# Fitting a minibinder to a Mucilaginibacter cupin

The starting design is a helical minibinder of 78 residues, set against a cupin type-2 domain-containing protein from Mucilaginibacter. Every structure and outcome here comes from computer prediction, not from measurement.

Target: MENIQTENQAAVVPTFRSYYGGYFEILISPEESAGNLGMVDMRLPKGSEPPPHIHLHEDETFYILEGEVVVTVAGKQTYLKAGQAAFGPKGLEHAFEVLTPEARIIITITPGDFVNFFKEFSAPVEGAPQITPPQGPPPAEAIEYMAARLKSRYNVMFV

Starting binder: MKFVEKMLERLKKYNPAYYKLLKRLYDKYGDKLLEIFKRRYPKAYKRLKKYAKEGDGYRFFKAIITLVFYFIADEKDE

Predicted complex (target, then binder):
């Protein structure tokens, strides 16, 4: 019996994108899952968290690989460390806060369309990715554009 | 000092973009702005008041940004 090794086992080459002082990699794109699932590996500093919000159409999971995070779902807090997870159902307000200087969070998104928000508001990274101190907030016009897109394109609600 | 002026003061040093946005809203709506925040975003407004009362400056700052972001999102959607 021969061991078969193929030269077509090319390593997956990570494609990192910078996002508000952190960076992420798309592990499963909505395109490859026929829209059913998205998965991102997010590395972010404390303070970069989005405001509390509601996804009308997506459930999310938060699986912590590094650091410590508190996830709040409909007002209920769950404290998470590496190897632990929380679930953010669609229709319920959720938020998270990074408690350590940085965290690494695997986020799943079902259905996967919201991954497109992360793609739209990020930039490709050349070279070694790193958590970068913020250069300052985005300009007011960029904030306005993002807020409008969250409502109109991505069906996010605020309460 | 009016509560919105406390909010503006918190933003002035740390977030000029959100300071500009909140200032614009306050110029437009005046003293009614807080009533609008409370009516439209009662949960977010409750968090803002809680953190101000507790003296939690970090979370007070984040709560201000949250309310401004929400208002901007809804205003542009209209």
């Amino acid at each position: 019996m021969e061991n078969i090794q193929t030269e077509n086992q090319a390593a997956v080459v990570p494609t990192f994108r910078s996002y508000y002082g952190g960076y992420f990699e798309i592990l499963i794109s909505p395109e490859e899952s026929a829209g059913n699932l998205g998965m991102v590996d997010m590395r972010l500093p404390k303070g970069s968290e989005p405001p509390p919000h509601i996804h009308l159409h997506e459930d999310e999971t938060f699986y912590i690989l590094e650091g410590e995070v508190v996830v709040t779902v409909a007002g209920k807090q769950t404290y998470l460390k590496a190897g632990q997870a929380a679930f953010g159902p669609k229709g319920l307000e959720h938020a998270f806060e990074v408690l350590t200087p940085e965290a690494r969070i695997i986020i799943t998104i079902t259905p996967g369309d919201f991954v497109n928000f992360f793609k739209e508001f990020s930039a490709p990274v050349e070279g070694a990715p790193q958590i970068t101190p913020p250069q300052g907030p985005p300009p007011a016009e960029a904030i306005e554009y993002m807020a409008a897109r969250l409502k109109s394109r991505y069906n996010v609600m605020f309460v | 000092m009016k509560f919105v002026e406390k909010m503006l003061e918190r933003l002035k040093k740390y977030n000029p973009a959100y300071y500009k946005l909140l200032k614009r809203l306050y110029d437009k709506y005046g003293d009614k702005l807080l009533e609008i925040f409370k009516r439209r975003y009662p949960k977010a407004y409750k968090r803002l008041k809680k953190y101000a009362k507790e003296g939690d400056g970090y979370r007070f700052f984040k709560a201000i940004i949250t309310l401004v972001f929400y208002f901007i999102a809804d205003e542009k959607d209209e």

The binder's helix 5 lays F69, Y70 and A73 on a nonpolar patch that includes target P51, A147 and F158. Its helix 2 runs along target P137 to E144, while binder Y41 and K43 meet target V159. Salt bridges ring these contacts. Each mutant is built from the current lead, initially this design, and compared with it.

## A17L, K43M and Y70W

What do three greasier side chains do?

Result: Predicted binding is much weaker. Binder Y70 rests on target P51 and F158 and hydrogen-bonds to the P52 backbone; tryptophan keeps only F158 of these, reaching toward H53, L150 and V156. Binder L17 trades target P139 for I143, and its neighbors N15 and P16 leave target P137.

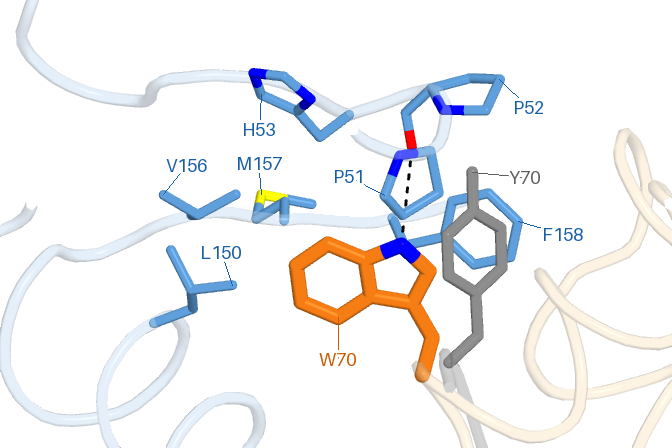
Binder Y70W near target P51, P52 and F158, with the old side chain gray, the new one orange and target residues blue. Here and below, any dashes link polar atoms that lie close in one sampled model; a bond that most other predictions lack is treated as absent in the text.

## Y41R, Y70V and K76Q

How does the binder fare with fewer aromatic rings?

Result: Predicted affinity is lower. Binder V70 retains target F158 but loses P51 and the P52 hydrogen bond. Binder R41 and Q76 gain hydrogen bonds to the target backbone, but the arginine lies near target K151, where like charges may repel.

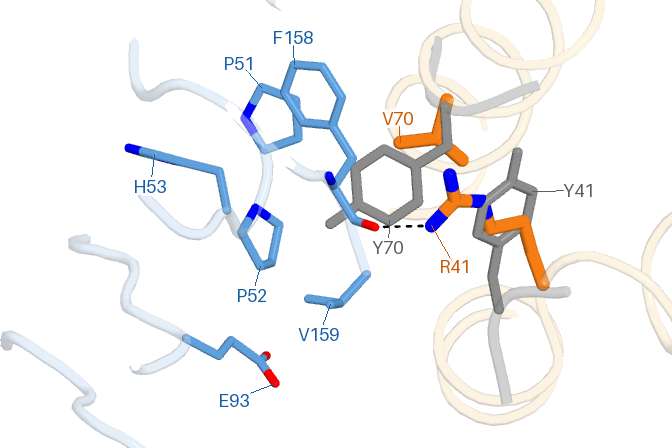
Binder Y70V and Y41R with target P51, P52, F158 and V159.

## L21F, F69Y and Y70I

What comes of rearranging the large side chains?

Result: The mutant is far inferior by the score. Binder F21 loses leucine's hold on target A140, I143 and E144. Binder Y69 gives up target M146, A147 and L150, perhaps because its hydroxyl suits that nonpolar surface poorly. Binder I70 cannot make tyrosine's hydrogen bond.

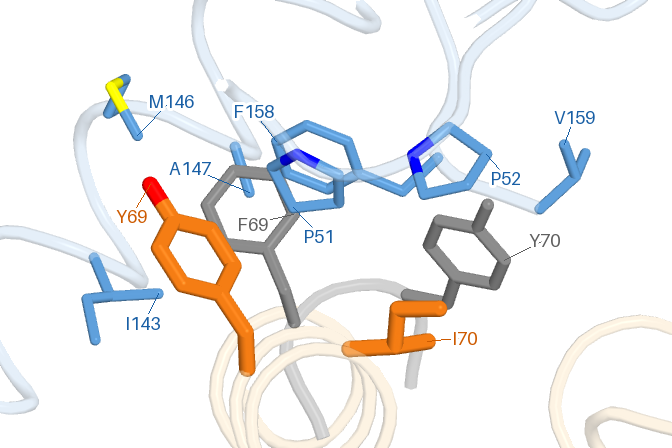
Binder F69Y and Y70I with target P51, P52, I143, M146, A147 and F158.

## K20R, K62R and A73L

What about two arginines and a leucine?

Result: The set is expected to hurt badly, and the binder's placement becomes uncertain. The arginines preserve the charges that paired with target E141 and E49. Binder A73 sits against target A147, K151 and F158, so crowding by leucine is a plausible cause.

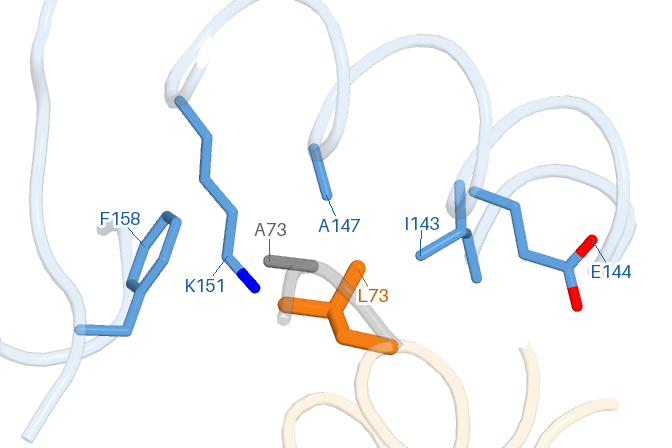
Binder A73L with target A147, K151 and F158.

## L21R, R24K and R47M

Does it matter where the positive charges sit?

Result: This arrangement is computed to be highly unfavorable, with no dependable docking. Binder R21 puts charge where leucine covered target A140 and I143, and binder M47 cannot replace arginine's salt bridge to target E93. Either could contribute.

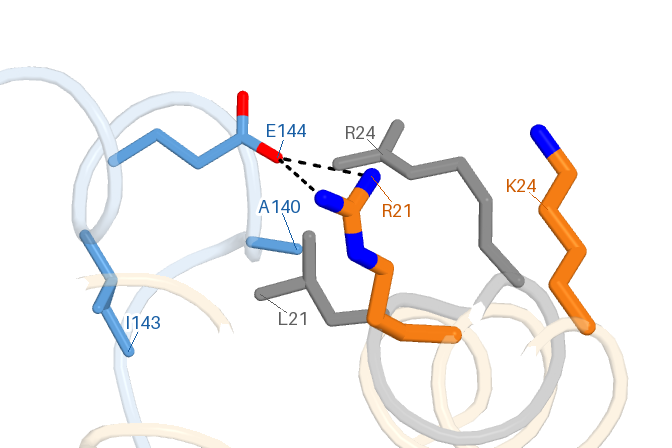
Binder L21R and R24K with target A140, I143 and E144.

## K62Y, F69R and I72V

What happens when three helix 5 residues change?

Result: Predicted affinity is far lower, and the complex cannot be modelled reliably. Binder F69 nestles among target P51, I143, M146, A147, L150 and F158, probably a costly place to bury arginine. Binder Y62 also lacks the charge that paired with target E49.

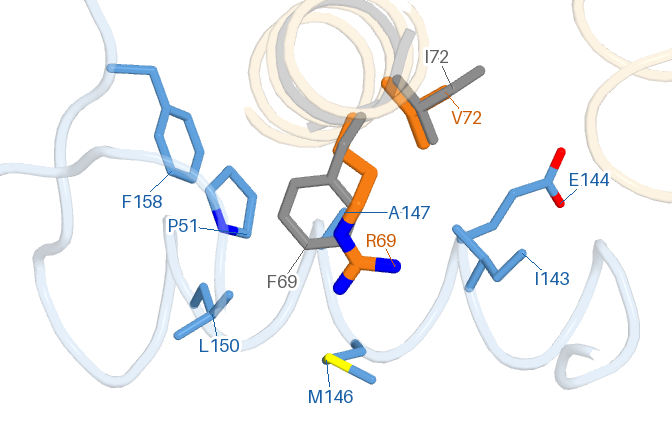
Binder F69R and I72V, overlaid on the earlier pose, with target I143, E144, L150 and F158.

## A17M, K43Y and T66K

How do three larger residues fare?

Result: The mutant is much inferior by the score and finds no convincing position. Binder A17 lies against target P137, P139 and A140, and binder T66 against target P51. Longer side chains may not fit either spot.

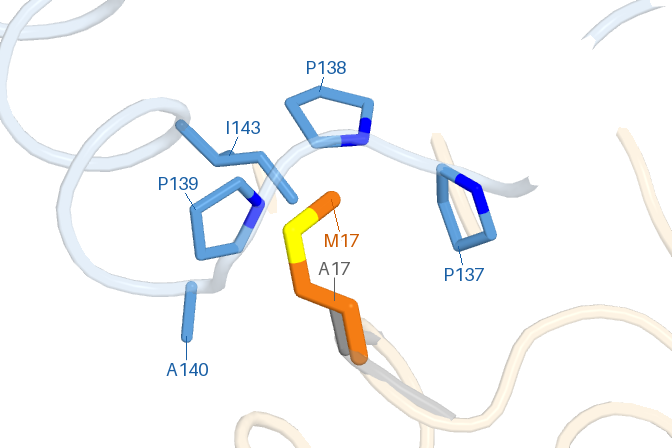
Binder A17M, overlaid on the earlier pose, with target P137, P139 and A140.

## Y18Q, Y41Q and A44S

What does a more polar surface bring?

Result: Predicted binding is far weaker, and the binding mode is unresolved. Binder Y18 and Y41 cover target I143 and V159, respectively, and glutamine probably shields such nonpolar groups less well. Binder A44 only grazed target V159.

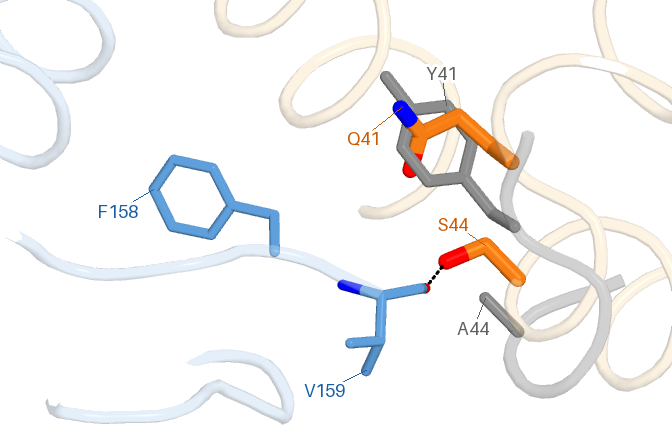
Binder Y41Q and A44S with target F158 and V159.

## Y41L, R59M and Y70M

Can aliphatic side chains serve at these positions?

Result: The combination is computed to be strongly unfavorable. Binder L41 touches target F158 as well as V159, but binder M59 forfeits the salt bridge to target E97. Binder M70 keeps target F158 while losing P51 and the P52 hydrogen bond.

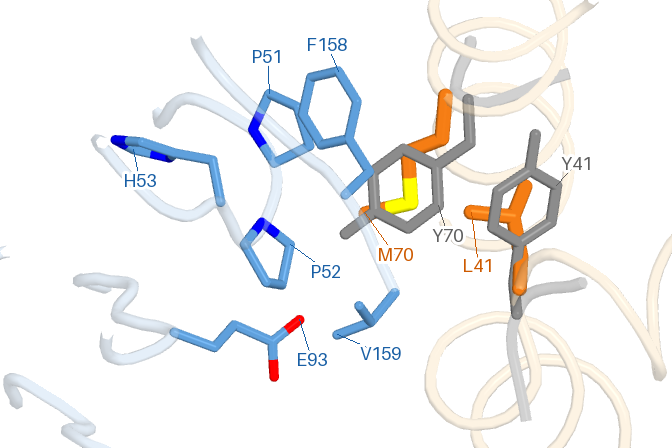
Binder Y70M and Y41L with target P51, P52, F158 and V159.

## N15Q, P42F and R59Y

What follows from changing three scattered sites?

Result: Predicted affinity is much lower, with no trustworthy placement. Binder N15 touched target P137, and binder Y59 cannot supply arginine's charge to target E97. Losing binder P42, which only brushed target V159, might alter the start of helix 4.

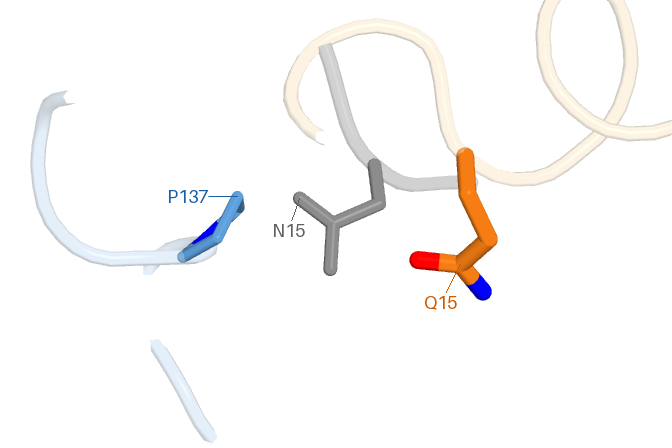
Binder N15Q, overlaid on the earlier pose, with target P137.

## Y41W, F69K and D77E

How do tryptophan, lysine and glutamate perform together?

Result: They are expected to hurt greatly, and the docking is uncertain. Binder K69, like arginine earlier, brings charge to the target's nonpolar patch. That is a likely cause, though the bulk of binder W41 beside target V159 may also matter.

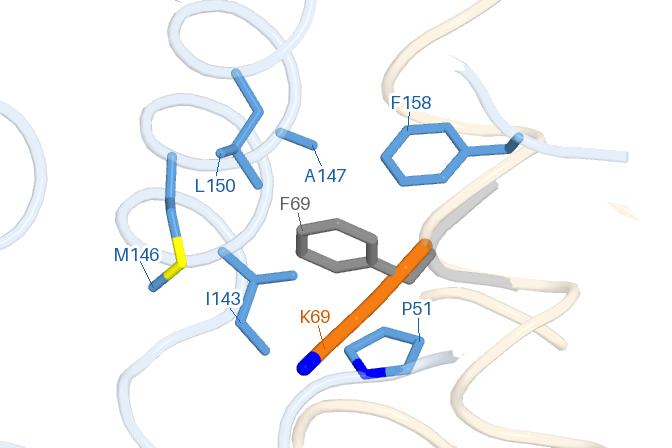
Binder F69K, overlaid on the earlier pose, with target P51, I143, L150 and F158.

## L21M, F69M and A73P

What do two methionines and a proline do?

Result: Predicted binding is much weaker. The binder shifts: M69 retains only target I143, M21 scarcely reaches that same residue, and P73 has no stable partner. Proline may distort helix 5, and flexible methionine may fill the patch less well than a ring.

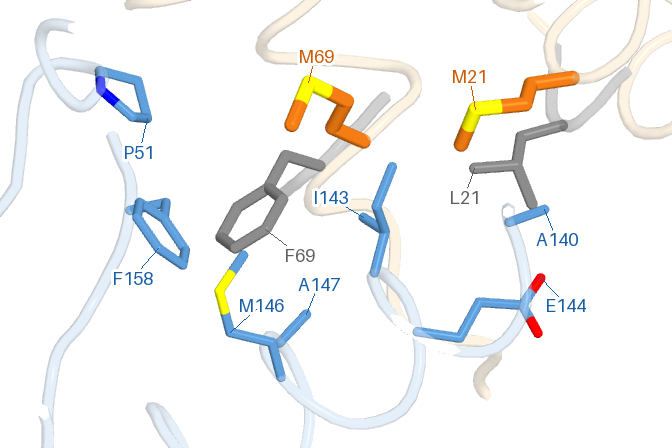
Binder F69M and L21M with target P51, A140, I143 and F158.

## A17S, A73G and D77A

How do three very small residues fare?

Result: Predicted affinity is higher, and this mutant becomes the current lead. Binder S17 keeps target P137 and A140, lets go of P139 and hydrogen-bonds to the P138 backbone. Binder G73 only skims the target helix, while binder A77 and now D74 rest against target K151. The new bond or a closer helix fit could explain the gain; neither is tested alone.

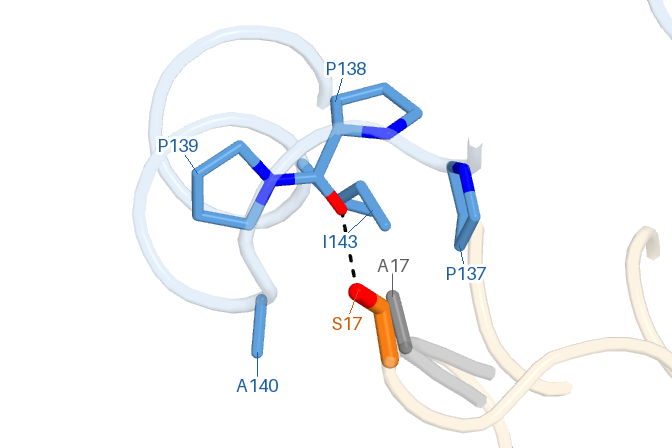
Binder A17S with target P137, P138, P139 and A140.

## S17N, G73Q and D74I

What happens with larger residues at 17 and 73 and isoleucine at 74?

Result: The mutant is far inferior by the score. Binder N17 hydrogen-bonds to the backbone of target P137 and P138, and binder Q73 to that of target A147. However, the salt bridges from binder D74 to target K151 and binder K20 to target E141 disappear. Extra hydrogen bonds apparently do not guarantee a better fit.

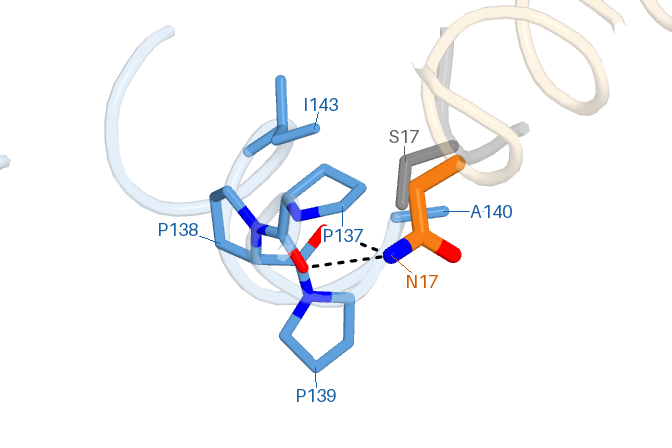
Binder S17N with target P137, P138 and P139.

## R24A, K62I and F69L

What is the effect of three aliphatic replacements?

Result: They are computed to be very unfavorable, leaving the binder's position in doubt. The charges that paired with target E144 and E49 are gone. Binder L69 stays nonpolar but may underfill the space phenylalanine occupied.

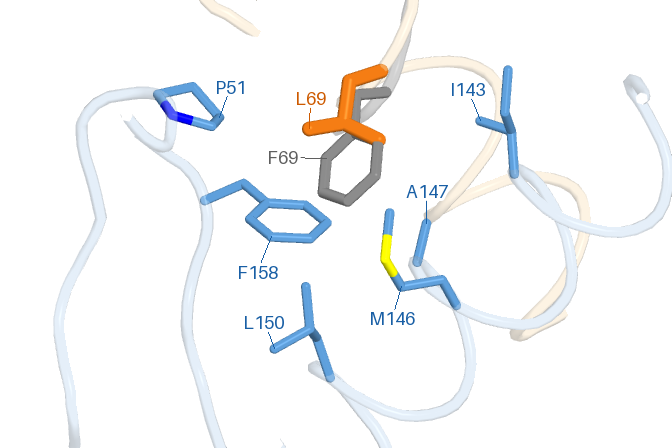
Binder F69L with target P51, I143, L150 and F158.

## R47K, I72L and E78D

Do conservative replacements make a difference?

Result: Predicted binding is far weaker. Binder K47 loses arginine's salt bridge to target E93 and nearly all contact with P52. Binder K43 takes over target E93 but leaves V159, and binder K20 loses target E141. Binder L72 still meets target E144, and position 78 remains unengaged. Arginine's reach may matter beyond its charge.

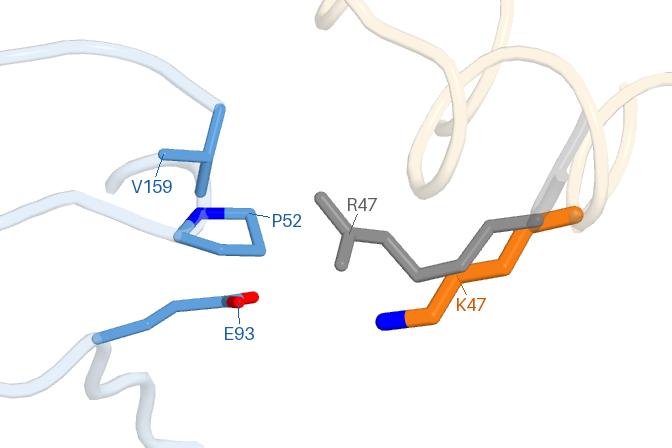
Binder R47K with target P52, E93 and V159.

## L11V, Y41F and K43N

What does trimming three side chains achieve?

Result: The mutant is superior by the score and becomes the current lead, carrying A17S, A73G and D77A along. Binder N43 hydrogen-bonds to target E93 and pairs backbone to backbone with V159, a plausible source of the gain. Binder F41 keeps tyrosine's contacts with target F158 and V159, and position 11 stays off the interface. Binder K76 gains a salt bridge to target E144, while binder K62 swaps target E49 for the G47 backbone.

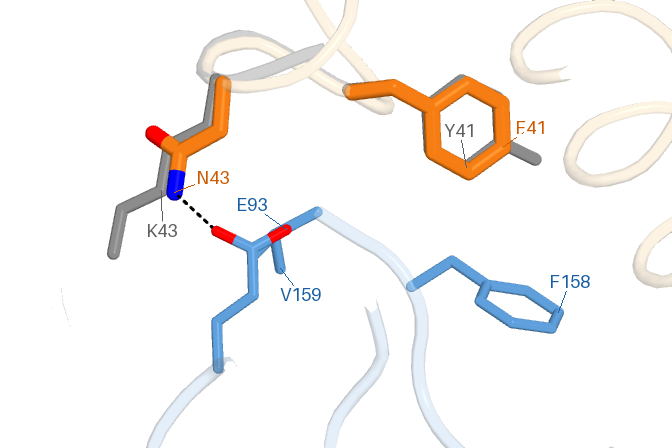
Binder Y41F and K43N with target E93, F158 and V159.

## R10S, N15S and I65A

What do two serines and an alanine change?

Result: Predicted affinity is essentially unchanged, so the current lead stays. Binder positions 10 and 65 have no lasting target partner before or after, and binder S15 touches target P137 as asparagine did. Binder K76 loses its salt bridge to target E144 without an evident net cost.

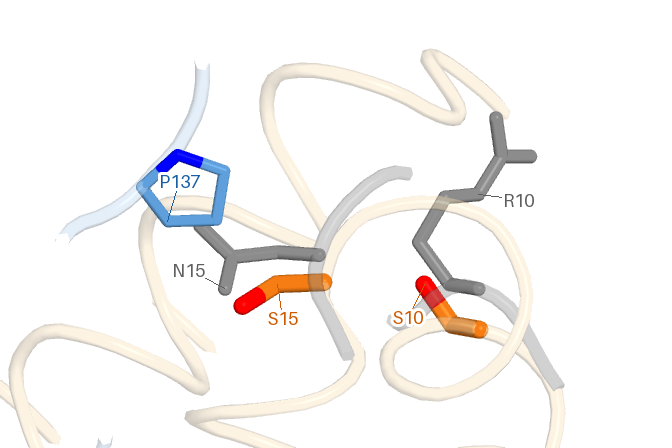
Binder N15S and R10S, with target P137.

## Y70W, K76N and E78Q

How does tryptophan at 70 fare alongside two amides?

Result: The set is expected to hurt. Binder W70 now keeps tyrosine's contacts and adds target H53, L150, K151 and V156. Yet binder N43 loses its hydrogen bonds, binder F69 leaves target F158, and binder N76 cannot form the salt bridge to target E144. The bigger ring may displace its neighbors.

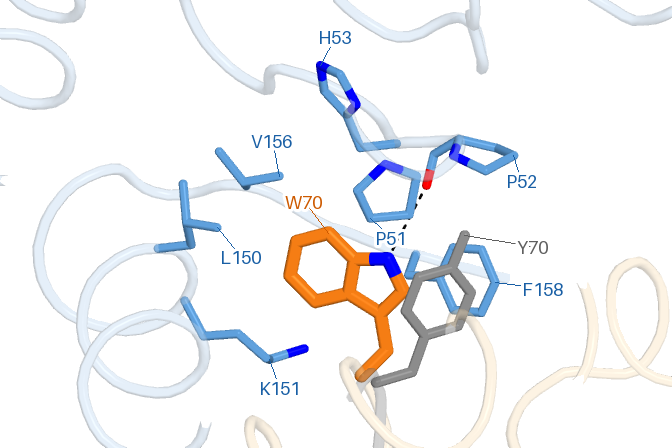
Binder Y70W with target P51, P52, H53, L150, V156 and F158.

## The best design

The best design carries L11V, A17S, Y41F, K43N, A73G and D77A. Its predicted binding is much stronger than the starting design's, and its interface is modelled with confidence.

Final binder: MKFVEKMLERVKKYNPSYYKLLKRLYDKYGDKLLEIFKRRFPNAYKRLKKYAKEGDGYRFFKAIITLVFYFIGDEKAE

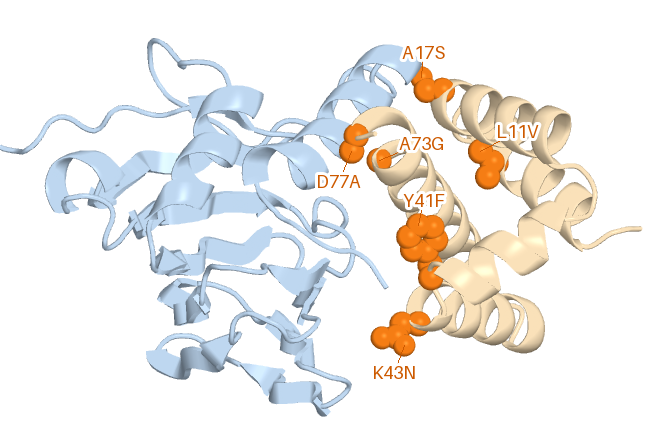
The final complex, with the target pale blue, the binder pale orange and side chains that differ from the start as orange spheres.

## What this target wants

Because replacements come in groups, lessons about single positions are inferences. The predictions favor a nonpolar core: binder F69 on the patch around target P51, I143, L150 and F158, with binder L21 and Y18 covering target I143. Binder Y70 adds a ring and a hydrogen bond to the target P52 backbone. Every mutant altering 21, 69 or 70 has weaker predicted binding.

Close approaches appear to need small residues: serine at binder 17 beside the target's proline-rich loop, and glycine or alanine at binder 73. Near target V159, the predictions favor phenylalanine at binder 41 together with asparagine at 43. Around the rim, they favor keeping binder K20, R24, R47, R59 and D74 opposite target E141, E144, E93, E97 and K151, respectively.

The predictions argue against charge in the nonpolar core, bulk at binder 17 or 73, proline within helix 5, and trading rim salt bridges for hydrophobic side chains.